# Mutating a minibinder against a YokE-like PH domain

The target is a YokE-like PH domain-containing protein from Actinomycetes.

Target sequence: MSESELKRVLHPYLRKETVKVALSVYLGAGWRRAVLGVTERRVLLVKSAYWSVRDKGLLWADPLDEVALGGRPRELHMQGMYTGNTYVRVRRADGSTFRLNPRTNFMGGGDGTRRSVERLYASVENRF

Starting binder: QLYPDNRTPEEELGEFLFRLLFRPVDRRARYLKRHGSKEERLRFIALMRRRARALPENNPNFSERSFEAHLEYLDDFEEAVEASSQ

Backbone model:
């Protein structure tokens, strides 16, 4: 999925804001997909269809300054070949934490997963 | 619901085992999407649905959330197959 396709998944949930980062992620064991978006105001997670560019609903959206990222992933590997459970940890405004698995399945013509994760960590400054 | 970060050792093991199951399925699905006929893709989906219905009985470490995700993945695959002109 290209960056423009990822932004299309986010678009219905934006409120006069510009997407700075759009990152394709997998949830749980990898059977479900979502798009993590960062704007100048918020962080959003939108469920997506696995095989198409179709949003399946907003999972959550929180003010940017109330979301934190866990420590950096040690390394990003395709499809979790890295058995160390490489993932991005996110703490929401309500204090709950989640695991998101960024994968490169849709990166054939867009930003690499590494670059998108780097931009995520540059755009969300809080750490936990 | 999302997949929380804090999980029991049993939940972690179940997710690890389910990831081992997922990779071959996803690899085969991607192969069939590129090279398979519509009939081959639909047959694969039906086979995987039958397997998914058997998983809870044969794999007590797997969560219900993982089985639901597995079925949703197959529904999304079928949706993509039905939208295809091939």

All structures here are computed, and every effect on binding is a prediction drawn from them rather than a measurement.

## 1. E15Q and A29G

The E15Q/A29G mutant is a far poorer predicted binder than the start, which remains the working design. In the binder's helix 1, E15 lies against target G28 and A29 and hydrogen-bonds to the latter's backbone, while binder A29 touches target W51. The mutant cannot be placed reliably. Glycine removes a methyl group and may loosen the helix, but its effect cannot be separated from that of the lost charge.

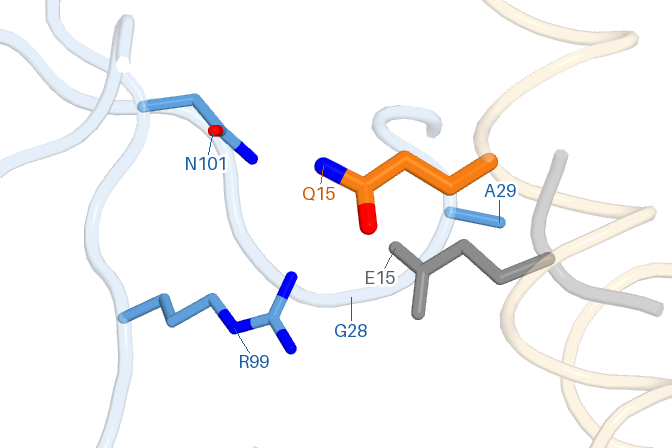
E15Q near target G28, A29, R99 and N101, with the old side chain gray, the new one orange and target residues blue. In every panel, a dashed line is a polar contact in that particular model; some don't hold up in repeat predictions, and the text doesn't count them.

## 2. F22H, R65F and H70V

Together, F22H, R65F and H70V give a predicted gain. Histidine at binder position 22 keeps a ring against target G30 and W31 and adds hydrogen bonds to Y50 and the G30 backbone, a plausible source of the benefit. In helix 3, V70 preserves contact with target W31, while F65 gives up the arginine's faint contact with target R32. Although binder R30 loses its hydrogen bond to target Y50, all three mutations enter the working design.

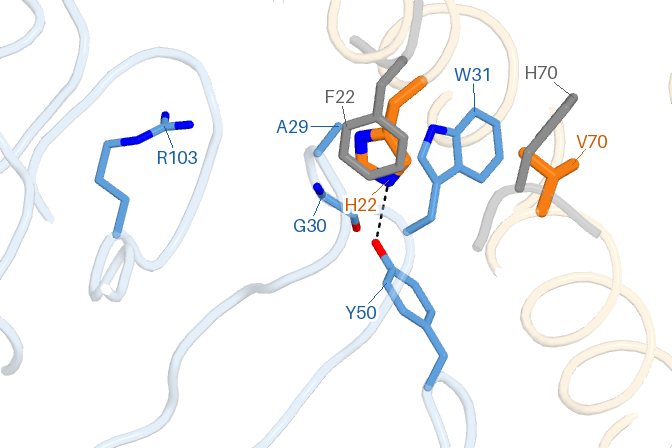
F22H and H70V beside target G30, W31 and Y50.

## 3. R19K, R30K and K33V

Combining R19K, R30K and K33V is predicted to be strongly deleterious. Binder R19 touches target A29 and hydrogen-bonds to Y87, and binder R30 and K33 lie against target W51. The mutant has no dependable binding geometry. Lysine preserves charge but not arginine's reach or flat guanidinium group, and valine may be too short to meet the tryptophan.

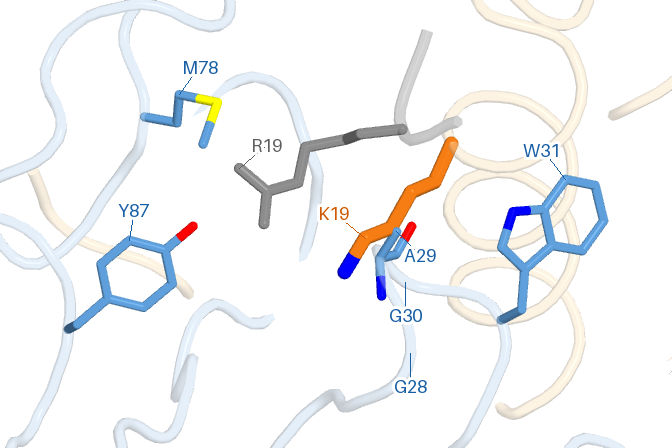
R19K overlaid on the working design's pose, near target A29, M78 and Y87.

## 4. R19W, D26W and A69G

With R19W, D26W and A69G, the binder comes out far behind in the prediction. Its placement becomes uncertain. Bulky indoles replace the side chains that hydrogen-bond to target Y87 and Y50, and may not fit there. Glycine also removes the methyl group with which binder A69 meets target R32.

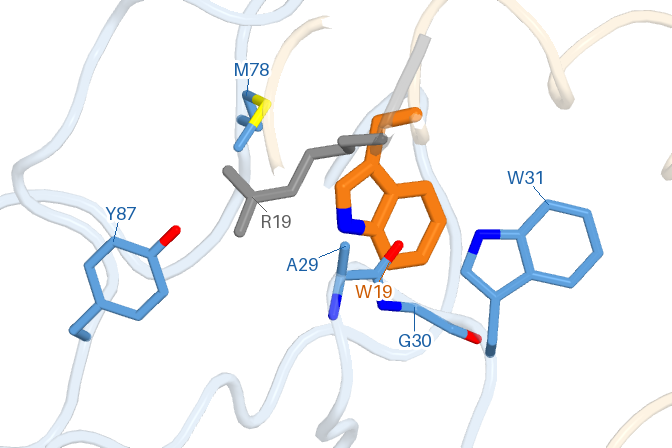
R19W superimposed on the working design's pose, with target A29, W31 and Y87.

## 5. P4L, F18I and F65V

The set P4L, F18I and F65V is predicted to be roughly neutral and is not kept. Binder I18 loses phenylalanine's contact with target A29 but still touches W31 and retains a hydrogen bond to it from the binder backbone. Binder L4 and V65 only graze the target, suggesting that these side chains contribute little.

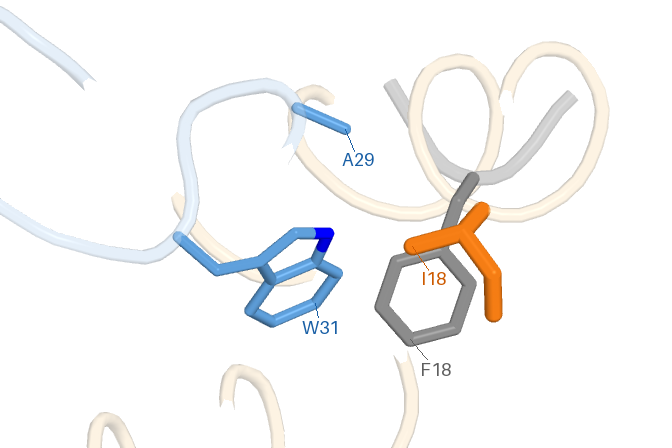
F18I next to target A29 and W31.

## 6. Y3N, E12A and A29P

Introducing Y3N, E12A and A29P brings a large predicted loss. In the binder's N-terminal loop, Y3 rests on target L27 and G28, and in helix 1, E12 forms a salt bridge with target R99. The mutant, which settles into no clear position, lacks both ring and charge. Proline may additionally distort the helix where it faces target W51.

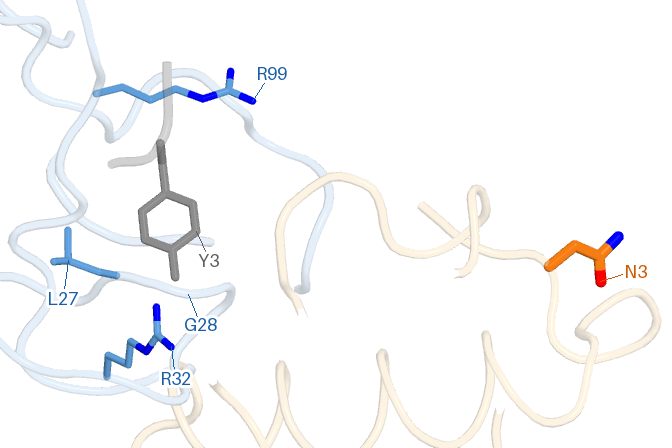
Y3N laid over the working design's pose, near target L27, G28 and R99.

## 7. D5Q, E15L and E72N

D5Q, E15L and E72N make a much poorer predicted binder. Each removes an acid from a salt bridge: binder D5 pairs with target R89, E15 with target R99, and E72 with target R32 and K47. No trustworthy complex emerges, probably because the binder no longer complements these positive charges.

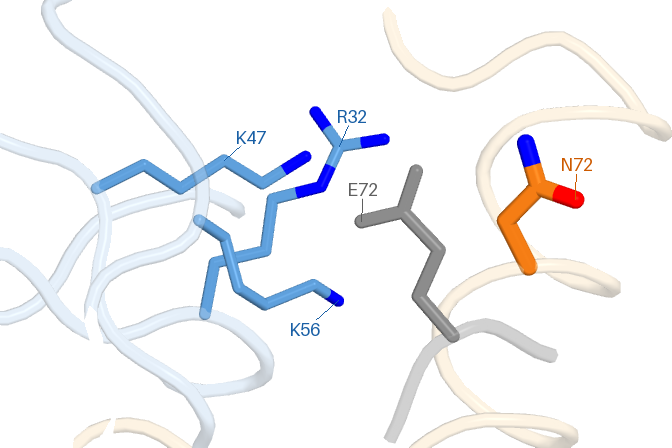
E72N overlaid on the working design's pose, facing target R32, K47 and K56.

## 8. E72M, Y73R and D76N

The helix 3 mutations E72M, Y73R and D76N fall far behind in the prediction. Binder Y73 nestles against target W31, Y50 and W51, while the flanking E72 and D76 pair with target R32, K47 and K56. The mutant's position is unresolved. Losing the ring and turning an acidic stretch positive probably suits neither the aromatic nor the basic residues opposite.

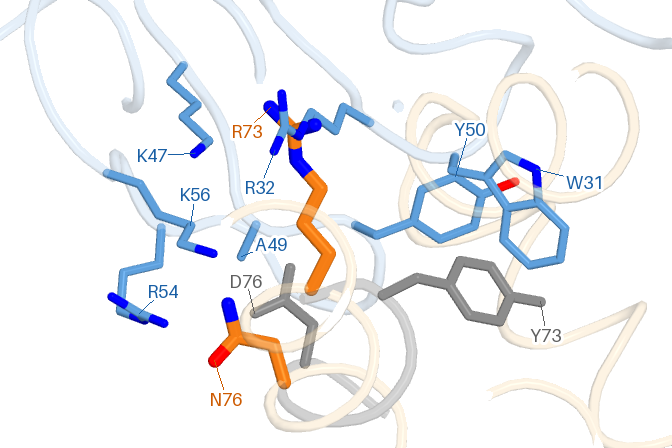
D76N and Y73R superimposed on the working design's pose, with target W31, A49, Y50 and K56.

## 9. R19A, R23E and F77L

For R19A, R23E and F77L, the predicted loss is large. Alanine cannot supply binder R19's hydrogen bond to target Y87, R23E reverses a charge beside target F106 and M107, and F77L removes a ring that meets target W51. Without a reliable model of the complex, any of these could be responsible.

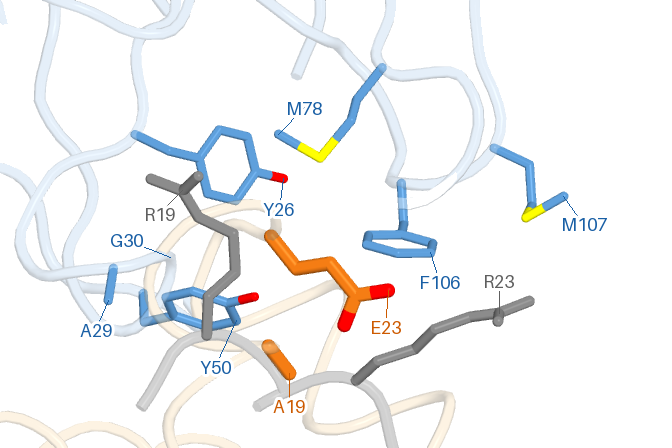
R19A and R23E laid over the working design's pose, near target A29, M78, F106 and M107.

## 10. R19A and F77L

R19A and F77L, with binder R23 left intact, are also predicted to be strongly deleterious. Placement again remains uncertain, so the charge reversal is not needed for the loss. The cause may lie in arginine's contacts with target A29 and Y87, phenylalanine's with target W51, or both.

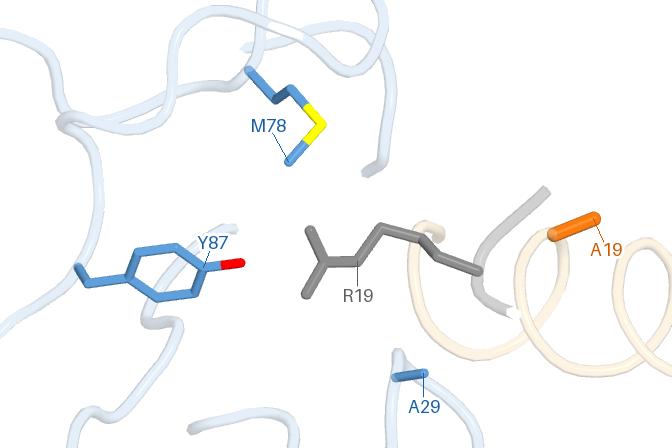
R19A overlaid on the working design's pose, beside target A29, M78 and Y87.

## 11. H22Y, F65E and F77M

The mutant carrying H22Y, F65E and F77M is a far poorer predicted binder. It shifts on the target, with binder Y22 meeting target F106 instead of making histidine's hydrogen bonds to target G30 and Y50. Binder M77 still reaches target W51, and E65 gains a salt bridge with target R32, but these do not compensate. Tyrosine may be too long for histidine's hydrogen-bonding geometry.

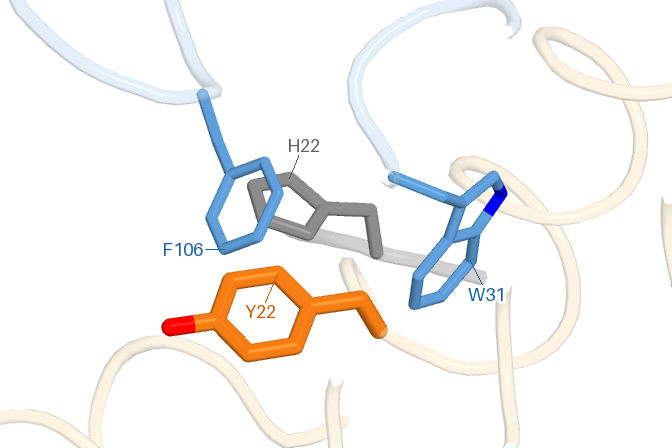
H22Y with target W31 and F106, the old binder laid onto the new pose.

## 12. H22G and L71M

Pairing H22G with L71M produces a large predicted loss. The mutant has no well-defined position. Binder L71 makes no consistent target contact, so suspicion falls on the glycine, which removes the ring against target W31 and its hydrogen bonds, and may weaken helix 1.

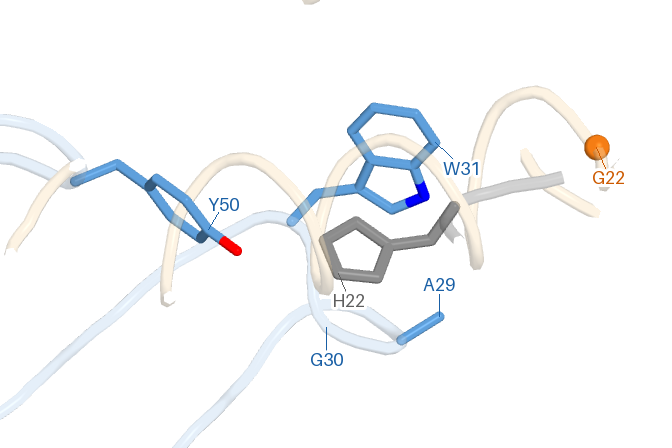
H22G superimposed on the working design's pose, near target G30, W31 and Y50.

## 13. R23L and D26N

R23L with D26N comes out far behind in the prediction. Binder R23 lies along target F106 and M107, and binder D26 hydrogen-bonds to target Y50. Leucine could in principle suit the former site and asparagine the latter, yet no reliable complex results. The contacts do not readily explain this loss.

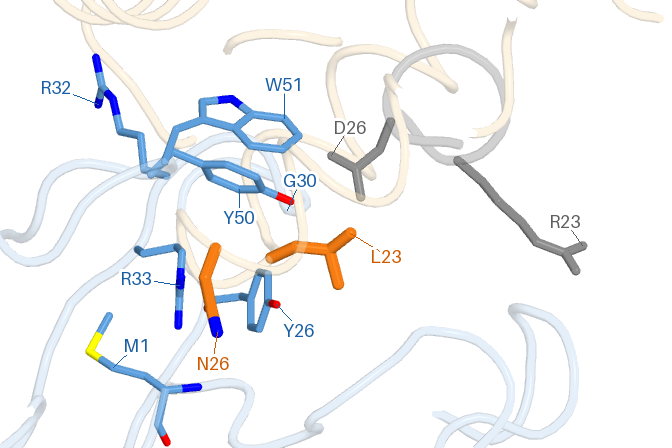
D26N and R23L laid over the working design's pose, with target Y26, Y50 and W51.

## 14. H22R and F77L

H22R and F77L together are predicted to be highly deleterious. The binding geometry is uncertain. A long, flexible arginine may not reproduce histidine's compact fit at target G30, W31 and Y50. However, F77L also appears in mutants 9 and 10, so losing the ring against target W51 could account for all three results.

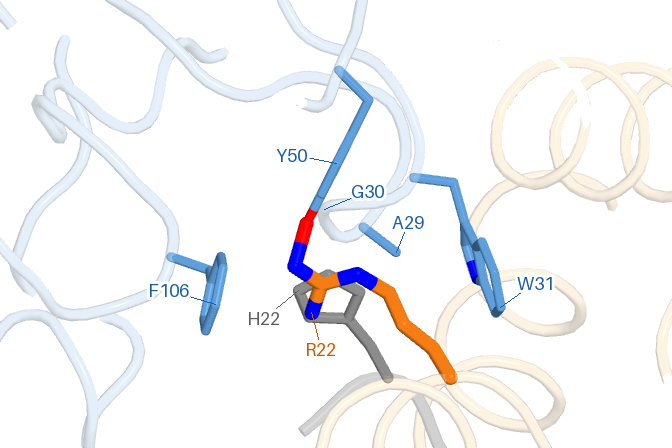
H22R among target G30, W31, Y50 and F106.

## 15. L20R, V70E and E72R

L20R, V70E and E72R yield a much poorer predicted binder. It cannot be positioned with confidence. Binder L20 has no regular target partner, but V70E puts a charge at a nonpolar contact with target W31. E72R probably turns attraction to target R32 and K47 into repulsion. Mutant 2 remains the working design.

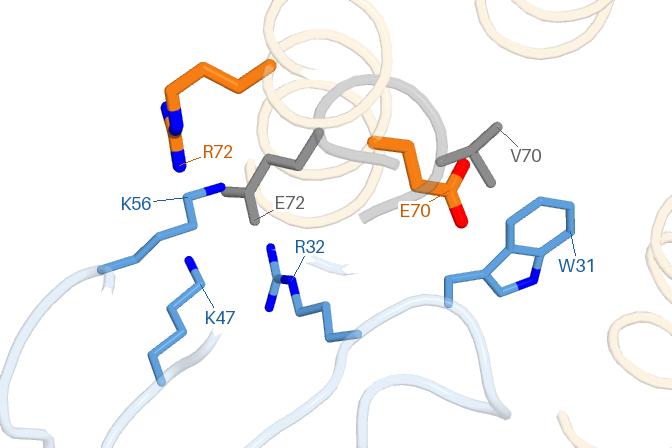
E72R and V70E overlaid on the working design's pose, facing target W31, R32, K47 and K56.

## 16. D26H and S66Y

D26H and S66Y deliver a large predicted gain, and both join the working design. Binder H26 gives up aspartate's hydrogen bond to target Y50 but lies against both Y50 and W51. Binder Y66 reaches target G28 and A29, where serine makes no lasting contact. Binder F65 also now meets target R32, and binder A80 meets target W51. The new rings probably cover these target loops more fully, though neither can be credited alone.

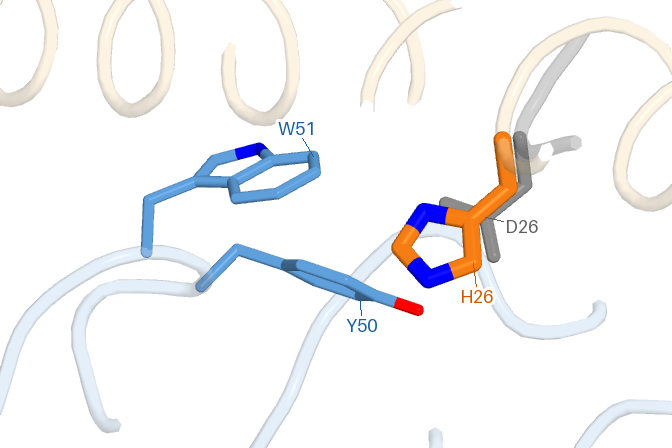
D26H beside target Y50 and W51.

## 17. L13F and Y66E

Against the new working design, L13F with Y66E falls far behind in the prediction. The mutant's placement is unreliable. Glutamate replaces the ring covering target G28 and A29, which offer no charge to pair with it. Binder L13 only brushes target Q79, though a larger residue there could also interfere.

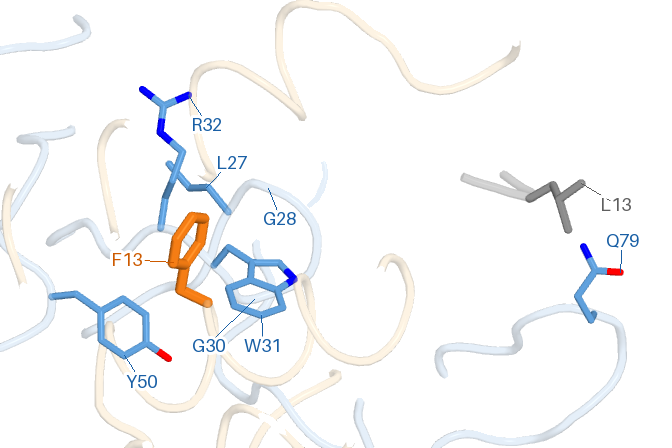
L13F superimposed on the working design's pose, with target L27, G28, W31 and Q79.

## 18. L20I, R30K and D76K

The combination of L20I, R30K and D76K is predicted to be strongly deleterious. Binder D76 pairs with target K56 and accepts a hydrogen bond from the target Y50 backbone, and lysine can do neither. This is the likeliest reason no clear complex forms. Still, binder L20 now touches target F106, and R30K, beside target W51, also features in mutant 3's loss.

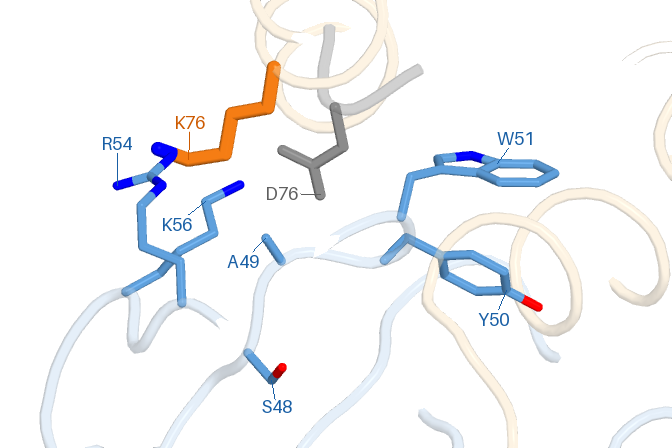
D76K laid over the working design's pose, near target A49, Y50, R54 and K56.

## The resulting design

The best predicted binder is mutant 16, which carries F22H, D26H, R65F, S66Y and H70V. It comes out far ahead of the start, with a confidently modeled interface.

Final binder: QLYPDNRTPEEELGEFLFRLLHRPVHRRARYLKRHGSKEERLRFIALMRRRARALPENNPNFSEFYFEAVLEYLDDFEEAVEASSQ

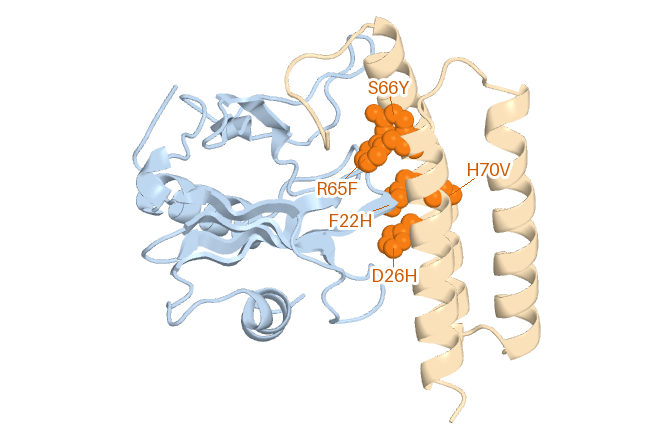
The whole final complex, with the target pale blue, the binder pale orange and side chains that differ from the start as orange spheres.

## What the predictions favor

The predictions favor enclosing the target's aromatic residues with rings and nonpolar surface. Binder L21, H22, V25, V70 and Y73 surround target W31, while binder H26, A29, R30, K33, Y73, F77 and A80 surround target W51. Histidine appears to suit binder position 22 by combining a compact ring with hydrogen bonding, and position 26 by spanning target Y50 and W51. Binder tyrosines 3 and 66 cover the target around G28, and binder F16, R19 and L20 extend the interface to target F106.

Acids are favored opposite the target's basic residues: binder D5 and E12 at target R89 and R99, binder E72 at target R32 and K47, and binder D76 at target K56. Binder E79, never varied, pairs with target R54.

Because the mutations come in groups, advice on any single position is an inference. Binder positions 4, 18 and 65 seem to tolerate other nonpolar side chains. The predictions disfavor neutralizing or reversing the salt-bridging acids, removing the rings at binder positions 3, 22, 66, 73 and 77, replacing binder R19, and putting glycine or proline into the contacting helices.